# Minibinder variants against an Intrasporangium polyketide cyclase/dehydrase

Target sequence: MPAVERSVVIARPVDEVFAFLADPTNGLAWRSSLAEISADGPLAVGTVFRQRVSGPGGGTVPADIRVTELVPGRRVAFVGVAGPLRPDVAYDFEPVEGGTRVTMSISAPLTGVKKLFLGPIVQKSMGAEVAGLDTAKRLLESRTLEA

Starting binder: SSELSEEEIRRFGEEKGEDFRDIAAYILSLAESGGNPEVIRKLAEEFVKEYRAFLREYRRMLREHRRR

All structures and outcomes here were computed rather than measured, with each change judged by how a structure prediction model scored the interface.

## Mutant 1: Y26K/L30F/E50Y

In the starting binder, the first parent, Tyr26 on helix 1 lay against target Pro56, Val61, Pro84 and Leu118. Leu30 covered target Gly55, Pro56, Gly59 and Val61, while Glu50 on helix 2 met target Leu116 and Phe117. The modelled interface deteriorated sharply, and no reliable pose emerged. Putting a charged lysine among nonpolar residues was one plausible cause.

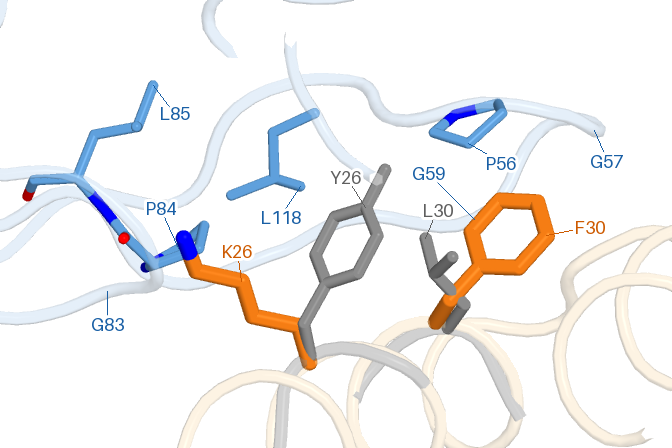
Y26K/L30F overlaid on the parent's pose near target Pro56, Gly59, Pro84 and Leu118, with old side chains gray, new ones orange and target residues blue. Here and below, any dashes link polar atoms that lie close in one sampled model; only those that persist from model to model count as bonds in the text.

## Mutant 2: Y26L/L43R/F47A

Besides Tyr26, these swaps replaced two helix 2 residues: Leu43, which grazed target Phe117, and Phe47, which rested on it. The mutant was far inferior by the score. Leu26 lost target Pro56, although Ala47 still touched Phe117, Arg43 reached target Ile121 and binder Asp22 gained a salt bridge to target Arg86. Removing two aromatic rings probably cost more packing than the new contacts supplied.

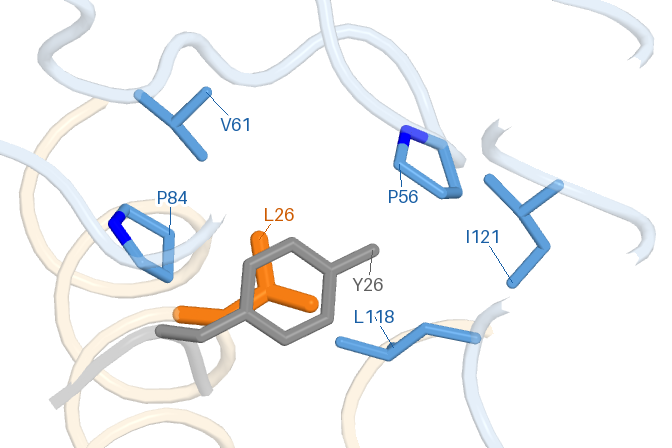
Y26L beside target Pro56, Val61, Pro84 and Leu118.

## Mutant 3: L30Y/F47L/E50L

Binder Leu30 sat on the target's glycine-rich stretch around Pro56, while Phe47 and Glu50 shared target Phe117. By the model, this mutant was much less likely to bind, and its placement was uncertain. Glycines let a partner approach the backbone closely, so tyrosine may have been too bulky there.

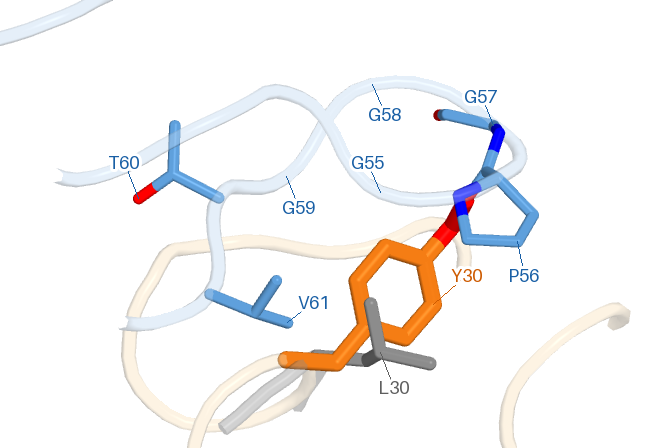
L30Y beside target Gly55, Pro56, Gly59 and Val61.

## Mutant 4: I23H/L30Q/V39A

Binder Ile23 had contacted target Val113, Lys114 and Phe117, while Leu30 and Val39 flanked target Pro56. The modelled interface deteriorated badly, leaving no dependable pose. Two polar replacements and a truncation presumably weakened the nonpolar packing on both target patches at once.

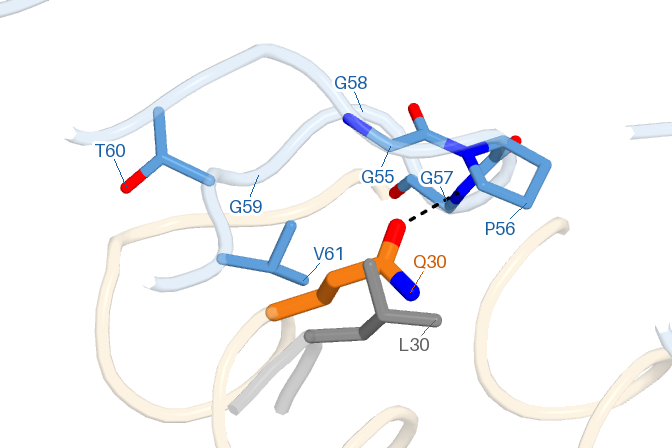
L30Q beside target Gly55, Pro56, Gly59 and Val61.

## Mutant 5: D22E/V39Y/E50W

Binder Asp22 had formed a salt bridge with target Lys114, Val39 touched target Pro56 and Gly57, and Glu50 met target Leu116 and Phe117. The score was essentially level, and the parent stayed. Glu22 preserved the bridge, Tyr39 kept the valine's partners and Trp50 added target Val113. Positions 39 and 50 apparently had room for large rings.

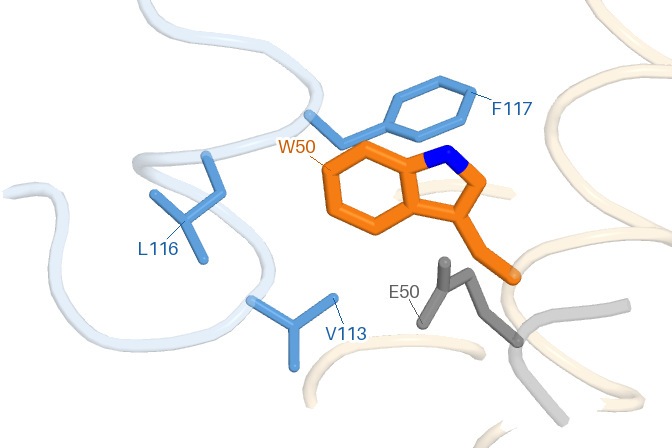
E50W beside target Val113, Leu116 and Phe117.

## Mutant 6: F20W/L30K/N36Y/F47Y

Binder Phe20 had leaned on target Val113, and Asn36, between the helices, made a backbone hydrogen bond with target Gly57. Leu30 and Phe47 covered target Pro56 and Phe117, respectively. This mutant proved far inferior by the score and could not be placed reliably. Burying a charge at position 30 may have contributed.

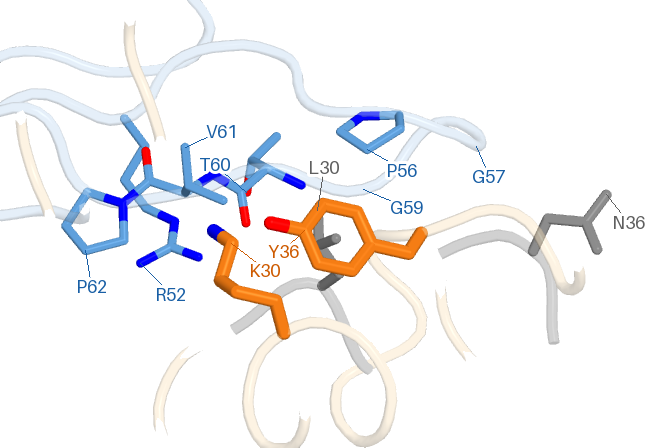
L30K/N36Y overlaid on the parent's pose near target Pro56, Gly57, Gly59 and Val61.

## Mutant 7: F12V/D19S/S29D/F47N

Binder Phe12 had no consistent target contact, whereas Asp19 touched target Lys114, Ser29 target Val61, and Phe47 target Phe117. The model rated binding much less likely and offered no trustworthy pose. Trading an aromatic contact for a small polar amide at position 47 was a reasonable suspect.

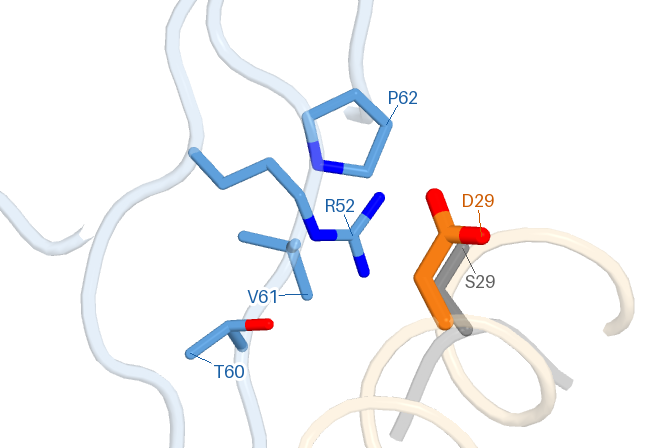
S29D overlaid on the parent's pose near target Arg52, Val61 and Pro62.

## Mutant 8: I23V/G35H/V39L/E50V

Binder Ile23 and Glu50 both adjoined target Phe117. Loop residue Gly35 skimmed target Gly57 to Gly59, and Val39 touched target Pro56 and Gly57. The modelled interface held steady, so the parent was retained. Val23 and Val50 kept their predecessors' partners, while Leu39 kept only Pro56. The backbone hydrogen bond to Gly57 passed from binder Asn36 to His35, suggesting an adaptable loop.

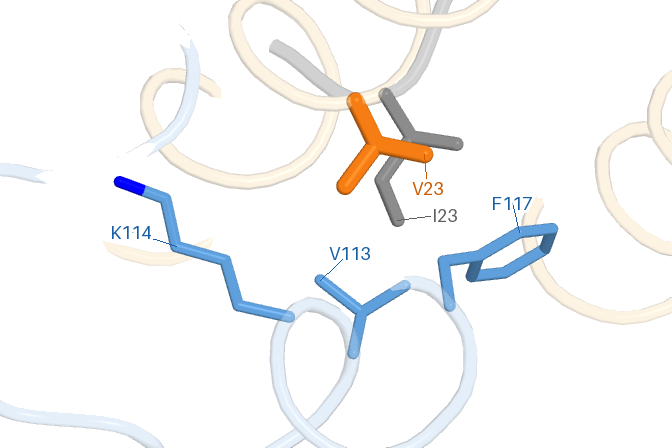
I23V beside target Val113, Lys114 and Phe117.

## Mutant 9: D22V/E46W/F47V

Binder Asp22 had paired with target Lys114, while Glu46 and Phe47 lay against target Phe117. The mutant was markedly inferior by the score, with no credible pose. Valine could replace neither the salt bridge nor the ring, and either loss might have mattered.

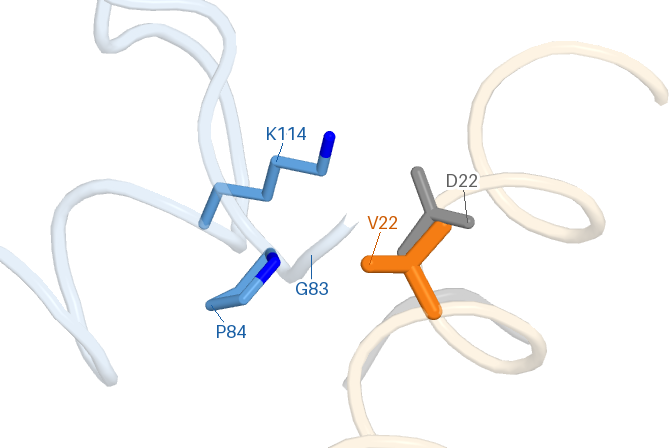
D22V overlaid on the parent's pose near target Pro84 and Lys114.

## Mutant 10: K16P/D19N/L30Y

Along binder helix 1, Lys16 had brushed target Val113, Asp19 met target Lys114, and Leu30 covered the stretch around target Pro56. Binding became far less likely, by the model, and the pose was unresolved. Proline may have disrupted the helix, and tyrosine may again have crowded the target backbone.

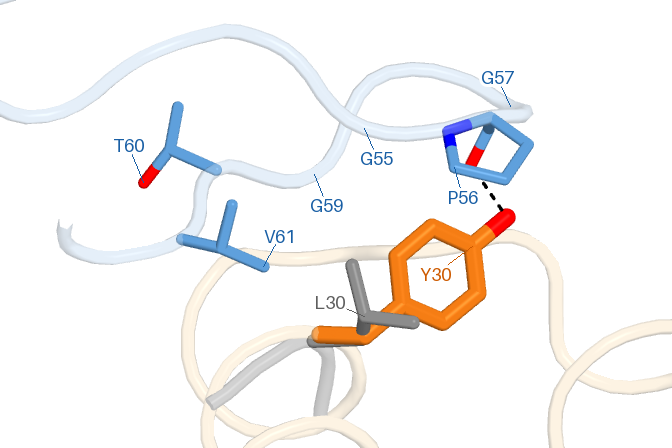
L30Y beside target Gly55, Pro56, Gly59 and Val61.

## Mutant 11: F20L/D22E/S29N/E46A

Binder Phe20, Asp22, Ser29 and Glu46 had contacted target Val113, Lys114, Val61 and Phe117, respectively. The score hardly moved, and the parent remained. Glu22 kept the salt bridge, and Asn29 added target Pro62 and a hydrogen bond to target Arg52. Leu20 lost steady contact and binder Phe47 slipped off Phe117, so gains and losses may have cancelled.

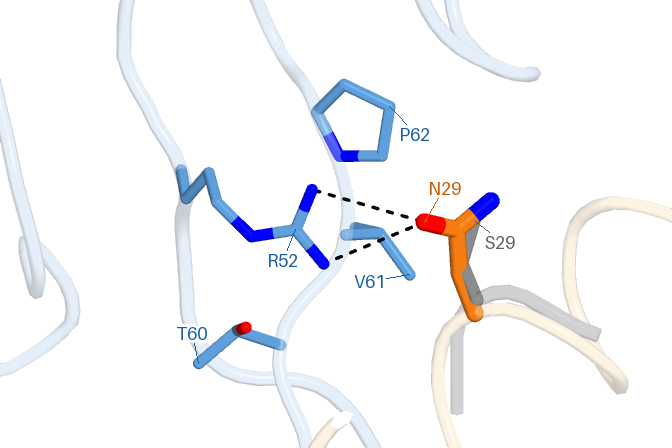
S29N beside target Arg52, Val61 and Pro62.

## Mutant 12: D19L/I23N/L30S/L43R

Binder Asp19 and Ile23 had shared target Lys114, Leu30 covered target Pro56, and Leu43 just reached target Phe117. The modelled interface deteriorated severely, and no firm pose was found. As in mutant 4, making positions 23 and 30 polar probably removed important hydrophobic packing.

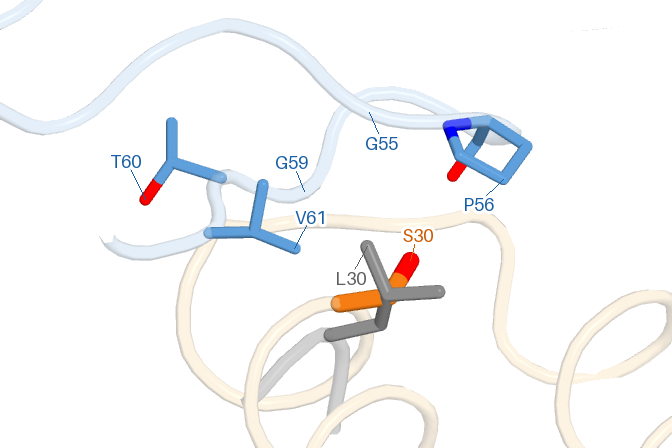
L30S overlaid on the parent's pose near target Gly55, Pro56, Gly59 and Val61.

## Mutant 13: K16E/S29D/G35A/H65A

Binder Lys16 and Gly35 had only grazed target Val113 and Gly57 to Gly59, respectively. Ser29 touched target Val61, and His65 had no regular partner. The mutant was superior by the score and became the parent, carrying all four swaps forward.

Asp29 reached target Pro62 as well as Val61, and Ala35 settled against Gly57, while Glu16 and Ala65 gained no contacts. Closer packing at the binder's loop end may have helped, though no swap was isolated. S29D had also appeared in mutant 7, which pointed toward that mutant's other swaps or their combination.

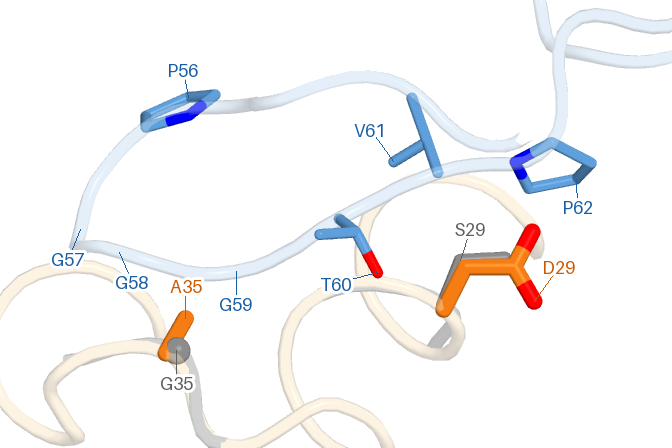
S29D/G35A beside target Gly57, Val61 and Pro62.

## Mutant 14: I23L/L43V/E46V

Binder Ile23 and Glu46 had rested on target Phe117, which Leu43 touched only lightly. By the model, the mutant was less likely to bind than the new parent. Leu23 kept the isoleucine's partners and both valines contacted Phe117, so the contacts did not explain the decline.

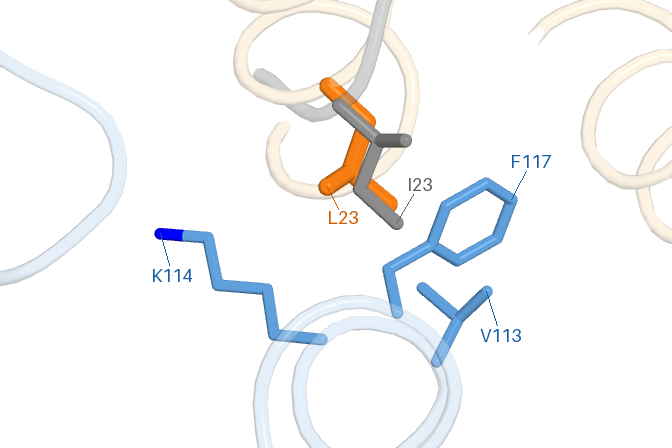
I23L beside target Val113, Lys114 and Phe117.

## Mutant 15: D19A/D22E/E50L

Binder Asp19 and Asp22 had both met target Lys114, while Glu50 now only skimmed target Val113 and Leu116. The modelled interface improved, and all three swaps passed into the next parent.

Leu50 packed against target Val113, Leu116 and Phe117, and Ala19 still touched Lys114. Glu22 kept the salt bridge and reached target Pro84, while binder Glu16 gained a hydrogen bond to the Val113 backbone. Leucine plausibly suited this nonpolar patch better than a carboxylate. Still, hydrophobic residues at position 50 had brought no net gain in mutants 1, 3, 5 and 8, so the combination probably mattered.

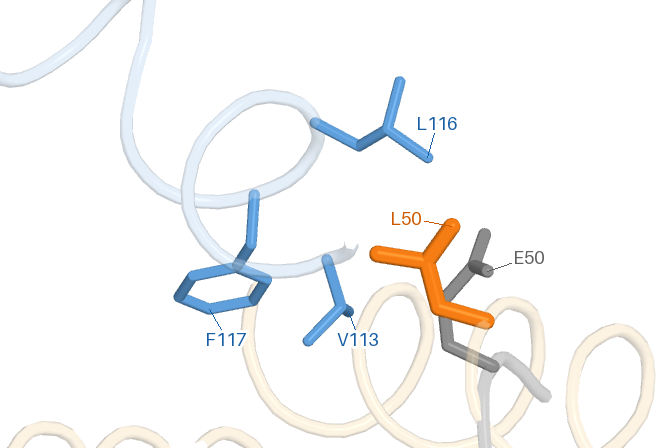
E50L beside target Val113, Leu116 and Phe117.

## Mutant 16: G17F/F20L/Y26W

Binder Gly17 had no steady partner, and Phe20 touched target Val113. Tyr26 lay against target Val61, Pro84, Phe117 and Leu118, having lost Pro56 in this parent. The model judged the mutant more likely to bind, making it the parent with all three swaps.

Trp26 regained Pro56 and kept the other partners, its larger ring apparently spanning both target patches. Leu20 held Val113, binder Phe54 joined it there, and binder Phe47 returned to Phe117. Phe17 stayed clear of the target but might have stabilized the helix relative to glycine, so the credit remained shared.

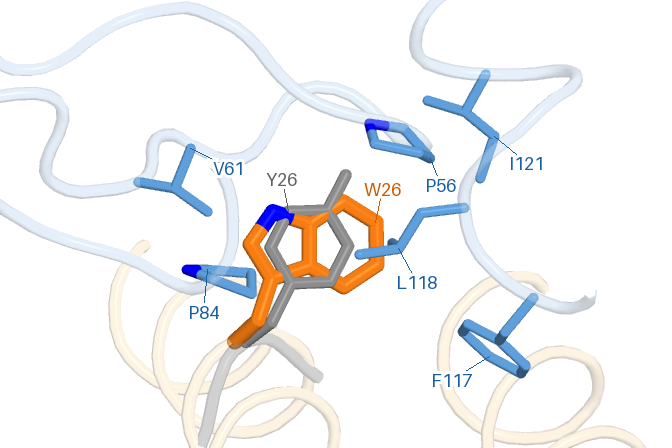
Y26W beside target Pro56, Val61, Pro84, Phe117 and Leu118.

## Mutant 17: S5T/D29N/E46A

Binder Ser5 had no lasting contact, Asp29 touched target Pro62, and Glu46 only brushed target Phe117. The mutant was comparable by the score, and the parent was kept. Asn29 added target Val61, while binder Ser33 lost its packing on target Thr60. Neither acidic charge appeared essential.

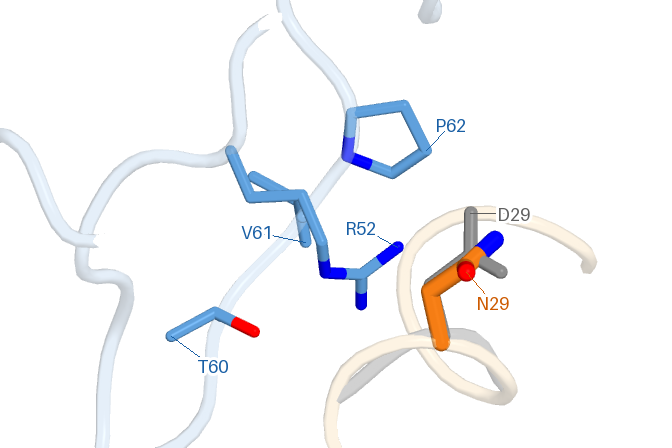
D29N beside target Arg52, Val61 and Pro62.

## What the predictions favor

Mutant 16 was the best design, far superior to the start by the score and with a confidently predicted interface.

Final binder: SSELSEEEIRRFGEEEFEALREIAAWILDLAESGANPEVIRKLAEEFVKLYRAFLREYRRMLREARRR

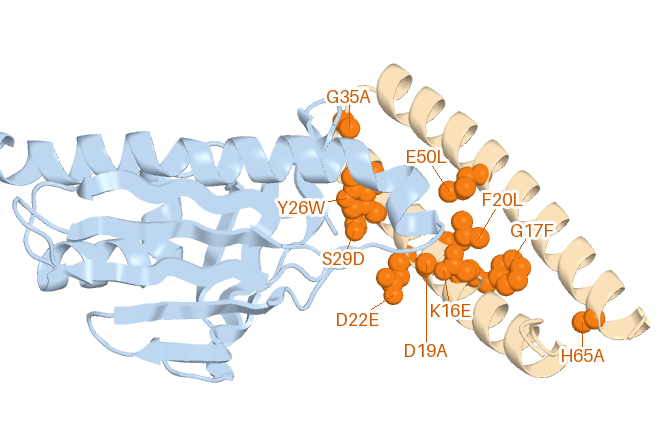
The final complex, with the target pale blue, the binder pale orange and side chains that differ from the start as orange spheres.

The predictions favored nonpolar coverage of two target patches: the glycine-rich stretch from Gly55 to Val61, and the helical surface from Val113 to Leu118. A large aromatic at binder position 26, tryptophan in the best design, joined them. On the first patch, they favored binder Leu30, supported by Ala35, Val39 and hydrogen bonds from Ser33 and Asn36 to the target backbone. On the second, they favored isoleucine or valine at binder position 23, with Phe47 and Leu50 and an acid at 22 to pair with target Lys114. Binder positions 29, 39 and 46 allowed more variety.

Every mutant that replaced binder Leu30 or Phe47 was far inferior by the score, as were those with lysine or leucine at 26, a polar residue at 23 or arginine at 43. These swaps always came with others, so the predictions argued for avoiding them without establishing the cost of any one alone.